The bacterial regulator of ribonuclease activity B domain-containing protein presents a binder with a mixed chemical problem. Its site combines an exposed strand, whose backbone offers hydrogen bonds, with aromatic side chains and acidic groups that are costly to bury without polar partners.

Target sequence: METNKASIDATYSQMQQDGWDTSSPLQWGFFFIAKAEEDLMGIYSELVDHDYVVQNVHQDDEGDWTLFVSKTEVLAADKLARRCSAFNELAEAYGAFFDGWDVERLQADEAEQVH

Starting nanobody (VHH) sequence: EVQLVESGGGLVQPGGSLRLSCAASGRTFSIRLMAWYRQAPGKGRELVAGIRSSGRTKYADSVKGRFTISRDNAKNTLYLQMNSLRPEDTAVYYCVADEKYGSSNSGYRISEDDYWGQGTLVTVSS

Modelled complex:
């Protein structure tokens, strides 16, 4: 993934304009792509050891394998940029590609859907 | 708020076709991802197909080559063309819209907190 701090800052500004509290815990998702599922297994193991929840591992329509992990946390924009840089390095170490991130708001009962 | 209204469901014979539509209204400028989910009796909801505002798509393996998702961003309308229908395609089909922010091209996650339509029933039987 190409990481652009200005693009991250613009996204945070839009989230704030839409009424999101970007200084509170949100559910952050991170996505890794590889040609083979085996290449994702090392990433899987490292991320589980750092309190990430593995939400899905699947093969897409183009034959690529995708690993989707999530973590509920407060992330400032500059911290997210550093996280993306670290995940680019992690992906390269296993012959995979870091595809990027997404984020959604928590609801009052969000903690109950962790399964 | 965003409201979603599905249409186009009905009874069809195996091998037949249907086209589902979903009209979105309200704050539609914030919609990044739209999808079709389905729920068969006694089963959970499952992703059928998703499409981003960029036009990028994803399909469940069970429908690849038979179903085509599309969207008209100017009309805020989502479509699902369903061909070669089978009895196992019988389900209530839901339109879903998501305001999720992000940079990922592979993320199609949807939660119960996203905007959901009321559903349209598709029955495939002889």

All structures and outcomes here are computed predictions, untested by experiment. Numbering is sequential along each chain and follows no antibody scheme.

The starting binder engages mainly through CDR3. Its Tyr101, Ser103 and Ser104 form backbone hydrogen bonds with target Val103 and Trp101, while the Tyr101 ring rests against target Thr11, Gln14, Met15 and Trp20. Binder Lys100 and Arg109 pair with target Glu104. Each variant is compared with the template, the best design so far, which is initially this sequence.

The variant with K58S and S103I ranks lower than the template. Binder Ser58 drops a hydrogen bond to target His58. Binder Ile103 reaches target Met1, Ser7 and Ile8 but cannot make serine's side-chain hydrogen bonds to Trp101, and the neighbouring binder Ser104 loses its backbone bond there. The added packing apparently does not repay these polar losses.

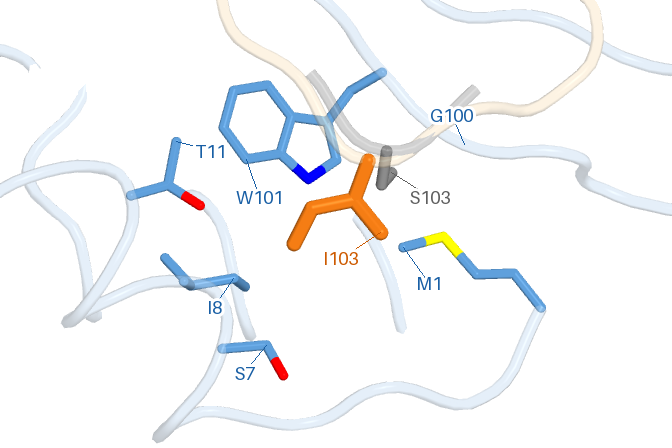
S103I, with the old side chain in gray, the new one in orange, and target residues including Met1, Ser7, Ile8 and Trp101 in blue. Here and below, any dashes link polar atoms that lie close in one sampled model; only those that persist from model to model count as bonds in the text.

Combining R27Q, K100L, S104G and D113I gives a large predicted loss. The binder is no longer placed reliably, so its new contacts are unknown. The edits remove the amine that pairs with target Glu104 and the hydroxyl that bonds to target Asp99, and either loss could contribute.

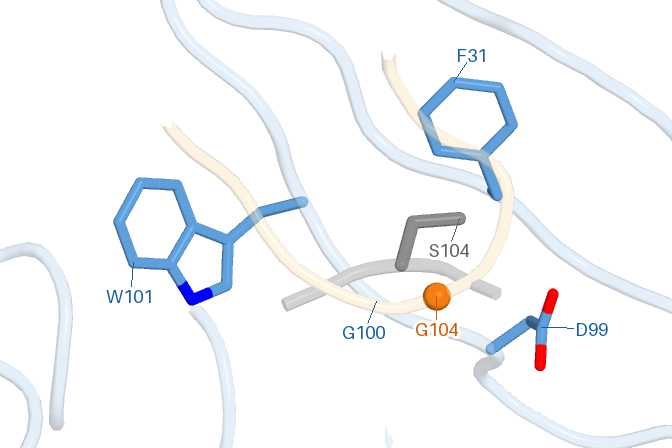
S104G beside target Phe31, Asp99, Gly100 and Trp101.

With R27S, K100E, Y101S and S104E, predicted affinity decreases sharply. No dependable pose emerges. Plausibly, the binder suffers both from losing the ring that lies against target Met15 and Trp20 and from bringing carboxylates toward target Asp99 and Glu104.

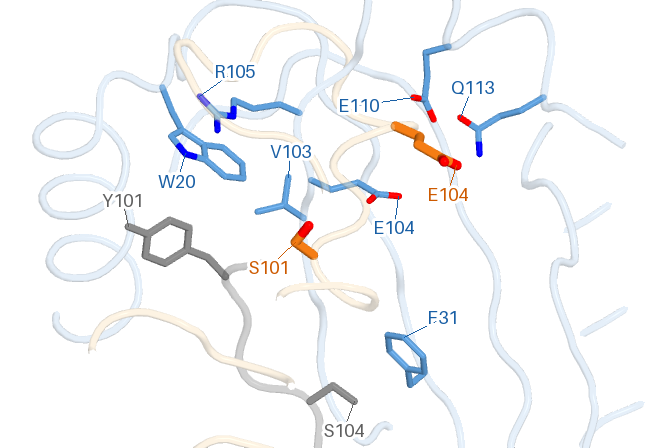
Y101S and S104E, laid onto the template's pose, with target Trp20, Phe31, Val103 and Glu104.

A variant carrying K100Y, S104V, R109Y and D113L strongly underperforms in silico. Uncharged, largely hydrophobic side chains replace both partners of target Glu104 and the serine bonded to target Asp99. The modelled placement is too uncertain to show which change matters.

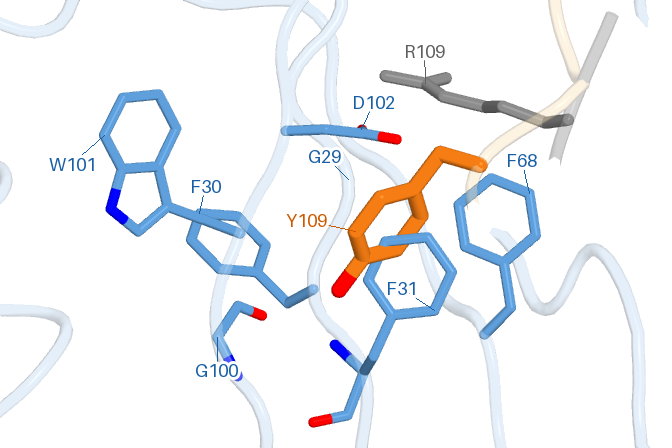
R109Y, superimposed on the template's pose, near target Phe31, Phe68 and Asp102.

The pair R32K and S111D is inferior by the score. In the template, binder Arg32 only grazes target Gln14 and binder Ser111 has no lasting partner. Since the variant also lacks a reliable pose, the contacts do not explain the result.

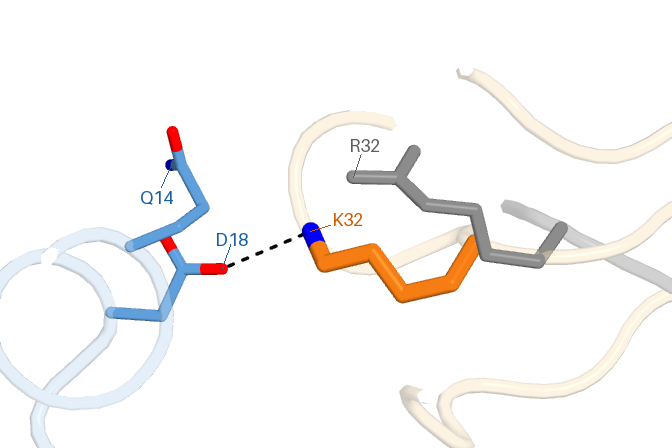
R32K beside target Gln14 and Asp18.

Together, K100R, Y101F, S103N and D113N outperform the template in silico, and all four are carried forward. Binder Arg100 forms salt bridges with target Asp102 and Glu104, where lysine reached only the latter. Binder Phe101 gives up a hydrogen bond to target Asp18 but retains the ring packing, and binder Asn103 keeps the bonds to target Trp101 while touching Met1. Binder Asn113 removes a negative charge near target Asp109 and Glu110 and hydrogen bonds to Glu104 and Gln107. A better match to the acidic surface is a likely reason, although no edit is isolated.

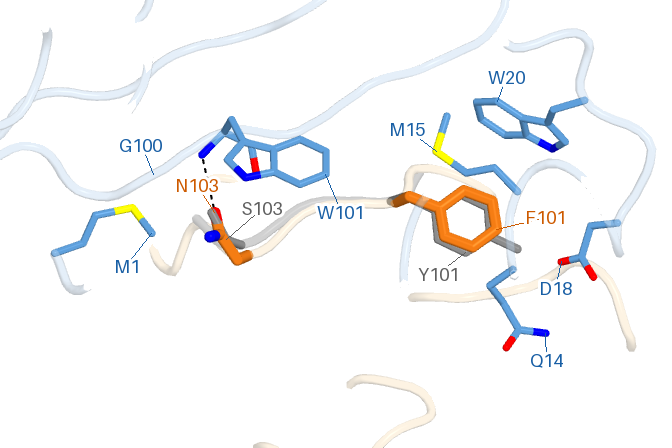
Y101F and S103N with target Met1, Met15, Asp18, Trp20 and Trp101.

Introducing R100G, N103D, S106G and N113D makes the design rank far lower. The binder loses the salt bridges of its Arg100, along with side-chain hydrogen bonds to target Trp101, Asp99, Glu104 and Gln107. The pose shifts, and binder Arg32 leaves target Asp18 for Asp102 and Glu104, seemingly without making up the deficit.

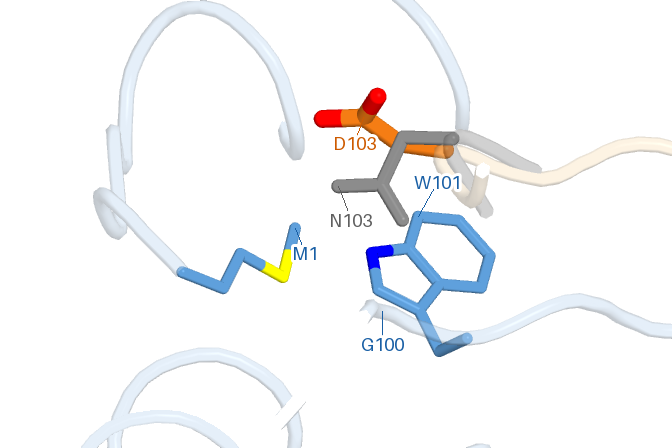
N103D beside target Met1, Gly100 and Trp101.

The set F101I, G102F, N103F and S104N is far inferior by the score. It rewrites the binder segment that pairs with target Trp101 and Val103, and the complex cannot be modelled with confidence. Loss of the ring at binder position 101 and crowding along the strand are both possible causes.

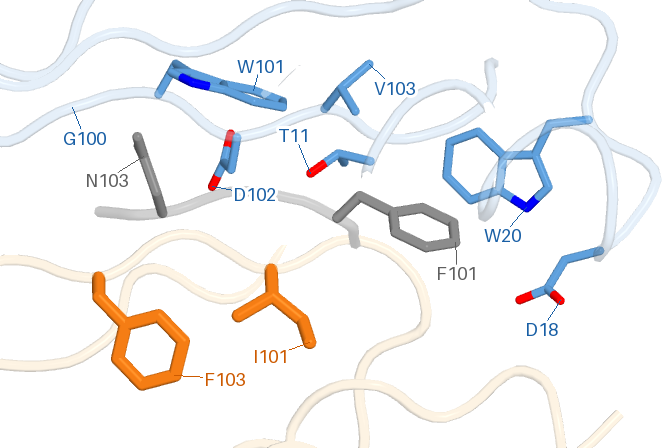
F101I and N103F, overlaid on the template's pose, with target Thr11, Trp20, Trp101 and Val103.

For E99W, N103M, G107I and N113W, the predicted loss is large. Bulky hydrophobic residues replace a glycine close to target Phe31 and polar side chains that engage target Arg105, Trp101 and Glu104. With no trustworthy pose, crowding and lost polar bonds remain conjectures.

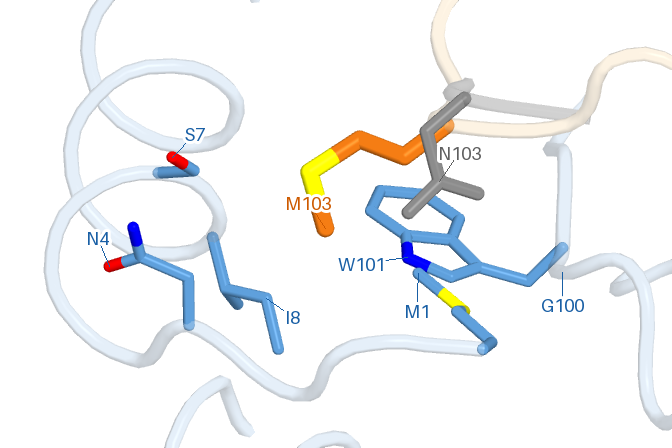
N103M among target Met1, Asn4, Ser7, Ile8 and Trp101.

The edits F29T, S104F, E112Y and N113D underperform by a wide margin in silico. Binder Phe104 still lies against target Phe31 but makes none of serine's hydrogen bonds to Asp99 and Trp101. Binder positions 112 and 113 both disengage from target Gln107. This suggests that packing alone is a poor substitute for the polar contacts along the strand.

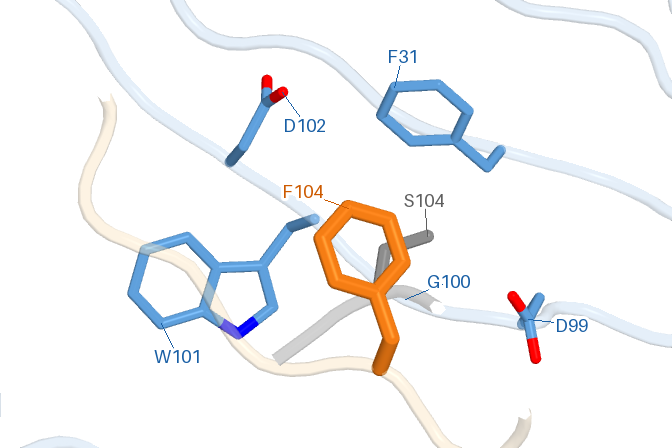
S104F with target Phe31, Asp99, Trp101 and Asp102.

With F29S, D98S, N105L and Y108F, predicted affinity increases, and this variant becomes the template. Binder Leu105 keeps the backbone hydrogen bond that asparagine made to target Asp99, and the other new residues have no persistent target contact. Elsewhere, binder Arg32 settles against target Gln14, and binder Ser104 trades a bond to the backbone of target Asp99 for packing. These small shifts do not clearly account for the gain.

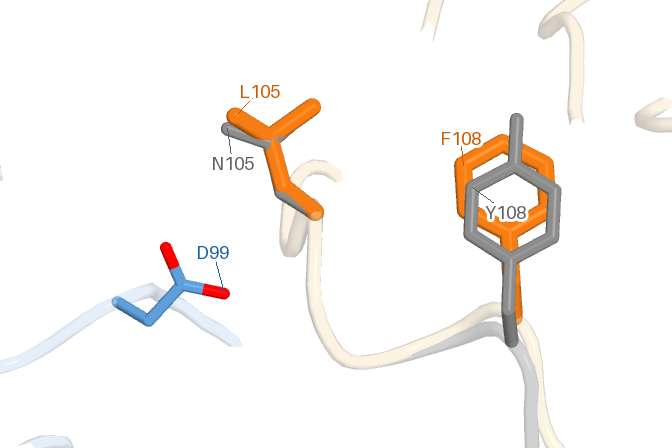
N105L and Y108F with target Asp99.

A variant combining S30G, R32K, E112P and N113D ranks lower. Binder Lys32 preserves the salt bridge to target Asp18 but not arginine's packing on Gln14. Binder Pro112 and Asp113 lose hydrogen bonds to target Gln107 and Glu104, respectively, which may loosen this end of CDR3.

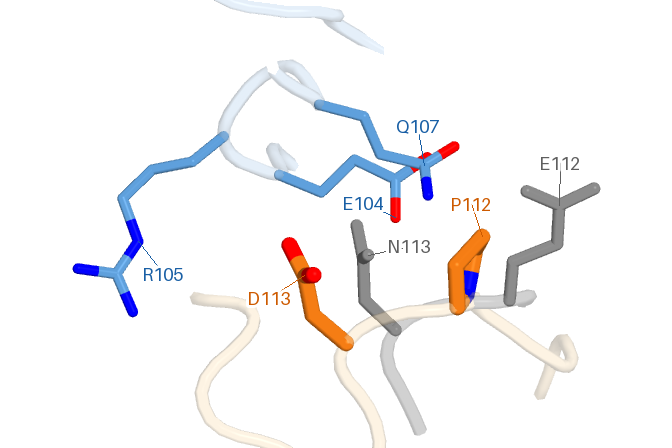
N113D and E112P near target Glu104, Arg105 and Gln107.

R32Y, R100Y, F101N and S111R together bring a predicted loss. The two tyrosines offer hydrogen bonds in place of salt bridges to target Asp18 and Asp102. Binder Asn101 still touches target Trp20 but no longer covers Thr11, Gln14 or Met15. New salt bridges, from binder Arg111 to target Glu104 and binder Arg52 to target Asp102, appear insufficient to compensate.

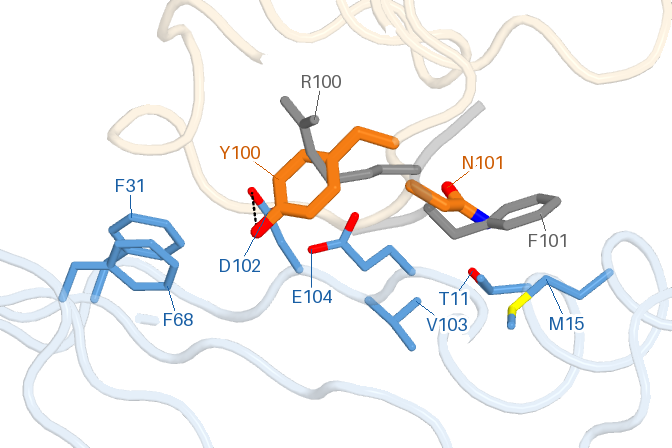
F101N and R100Y with target Thr11, Met15, Asp102, Val103 and Glu104.

When R32S and N103A are introduced, predicted affinity decreases. Binder Ser32 reaches neither Gln14 nor Asp18 of the target. Binder Ala103 maintains backbone pairing with target Trp101 but lacks asparagine's additional hydrogen bond. Each edit removes a polar link, so either may be responsible.

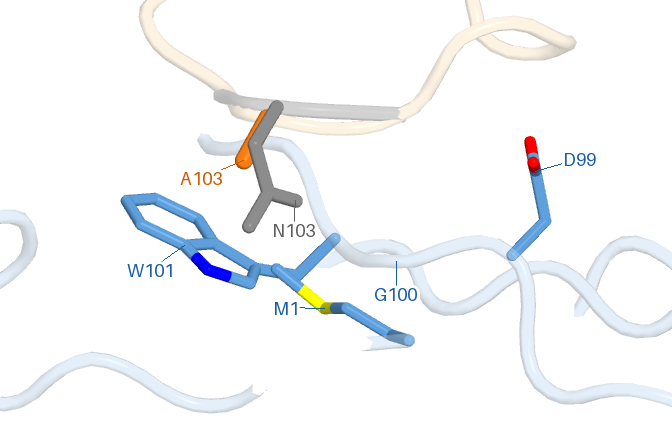
N103A beside target Met1, Asp99, Gly100 and Trp101.

The combination of G102M, N103R, S104Q and N113D is inferior by the score. Binder Met102 gains packing on target Asp102, and binder Arg103 bonds to target Ser7. However, target Trp101 loses its hydrogen bonds with the binder's side chain at 103 and backbone at 104, and binder Asp113 sits near target Glu104 and Glu110. Poorer strand pairing and charge repulsion probably outweigh the additions.

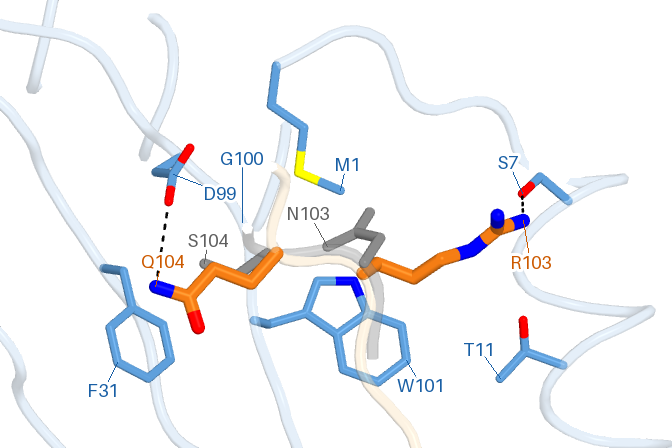
N103R and S104Q with target Met1, Ser7, Phe31, Asp99 and Trp101.

The variant with S30M and R109G ranks higher and becomes the template. Binder Met30 merely brushes target Trp20, and binder Gly109 gives up arginine's packing on target Phe31 and Phe68 and its salt bridges to Asp102 and Glu104. Other residues step in: binder Arg52 pairs with target Asp102, binder Ile110 meets target Phe31, and binder Ser104 moves its hydrogen bond from target Asp99 to Asp102. Glycine may give the loop room to rearrange, though the two edits are not tested separately.

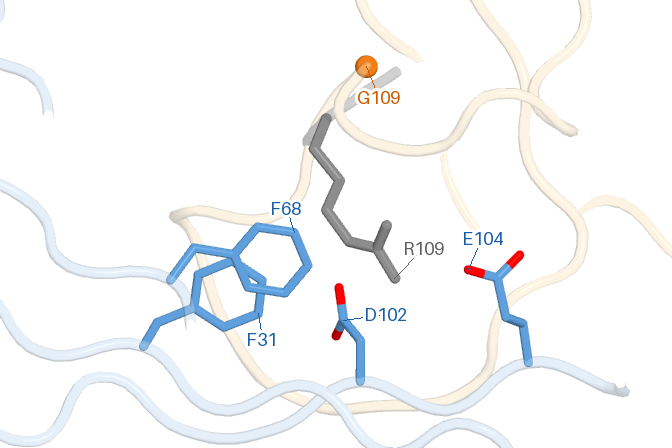
R109G with target Phe31, Phe68, Asp102 and Glu104.

Applying M30S, F101Y, L105N and S106Y produces a large predicted loss. The first three edits restore starting residues, with binder Tyr101 and Asn105 adding hydrogen bonds to target Asp18 and Asp99. Binder Tyr106 packs against target Ile33 and Thr66 but abandons serine's bonds to Asp99 and its contact with Phe31. That exchange may be costly, though the reversions could also undo earlier gains.

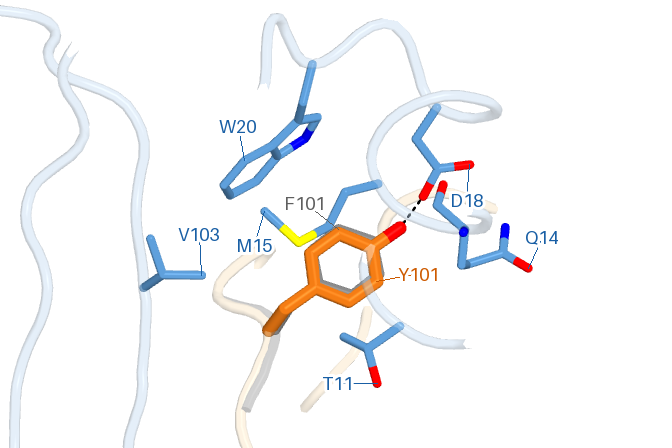
F101Y among target Thr11, Gln14, Met15, Asp18 and Trp20.

With L105R and N113K, the design ranks far lower. Binder Arg105 makes only the backbone bond that leucine made to target Asp99. Binder Lys113 replaces a hydrogen bond with salt bridges to target Glu104 and Glu110, while binder Ile110 leaves target Phe31 and the Asp61 residues of the two chains approach each other. The contacts do not readily explain so large a drop, but extra salt bridges evidently do not guarantee a predicted gain.

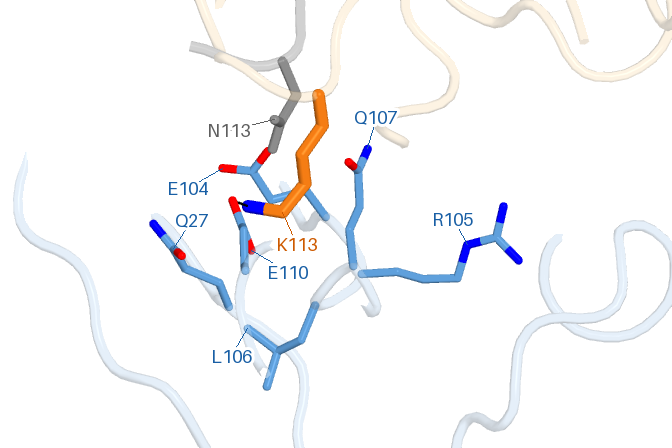
N113K with target Glu104, Arg105, Leu106, Gln107 and Glu110.

The best design overall is the template produced by S30M and R109G, which also carries F29S, D98S, K100R, Y101F, S103N, N105L, Y108F and D113N. It ranks far higher than the starting nanobody, and its interface is predicted with confidence.

Final sequence: EVQLVESGGGLVQPGGSLRLSCAASGRTSMIRLMAWYRQAPGKGRELVAGIRSSGRTKYADSVKGRFTISRDNAKNTLYLQMNSLRPEDTAVYYCVASERFGNSLSGFGISENDYWGQGTLVTVSS

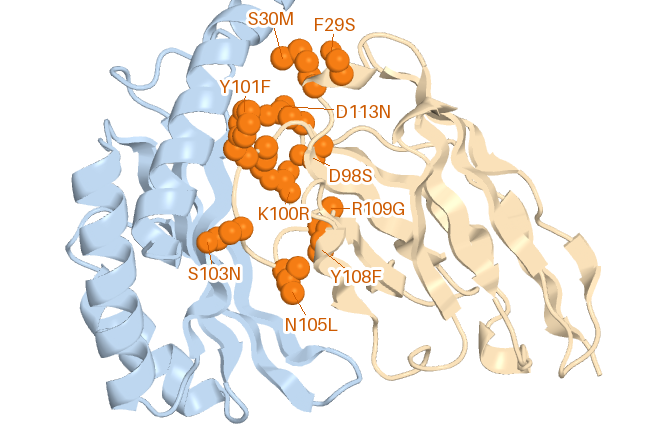
The whole final complex, with the target in pale blue, the binder in pale orange and side chains that differ from the start as orange spheres.

Against this target, the predictions favor a CDR3 whose backbone pairs with the target strand from Asp99 to Val103, supported by compact polar side chains: binder Asn103, Ser104 and Ser106. They also favor an aromatic ring at binder position 101, phenylalanine in the best design, against target Thr11, Met15 and Trp20. Binder Ile110 covers target Phe31 and Phe68, with glycine preceding it. The target's acids are best met in these models by binder Arg32 at target Asp18, binder Arg52 and Arg100 at target Asp102, and the neutral binder donors Ser111 and Asn113 at target Glu104. Binder Glu99 complements target Arg105.

Because every variant carries several edits, these preferences are inferences. The predictions disfavor replacing binder Ser104 or Arg32, removing the ring at 101, placing bulky residues at 102, 103 or 106, and putting a charge of either sign at 113. In general, they discourage trading hydrogen bonds along the target strand for additional hydrophobic contact.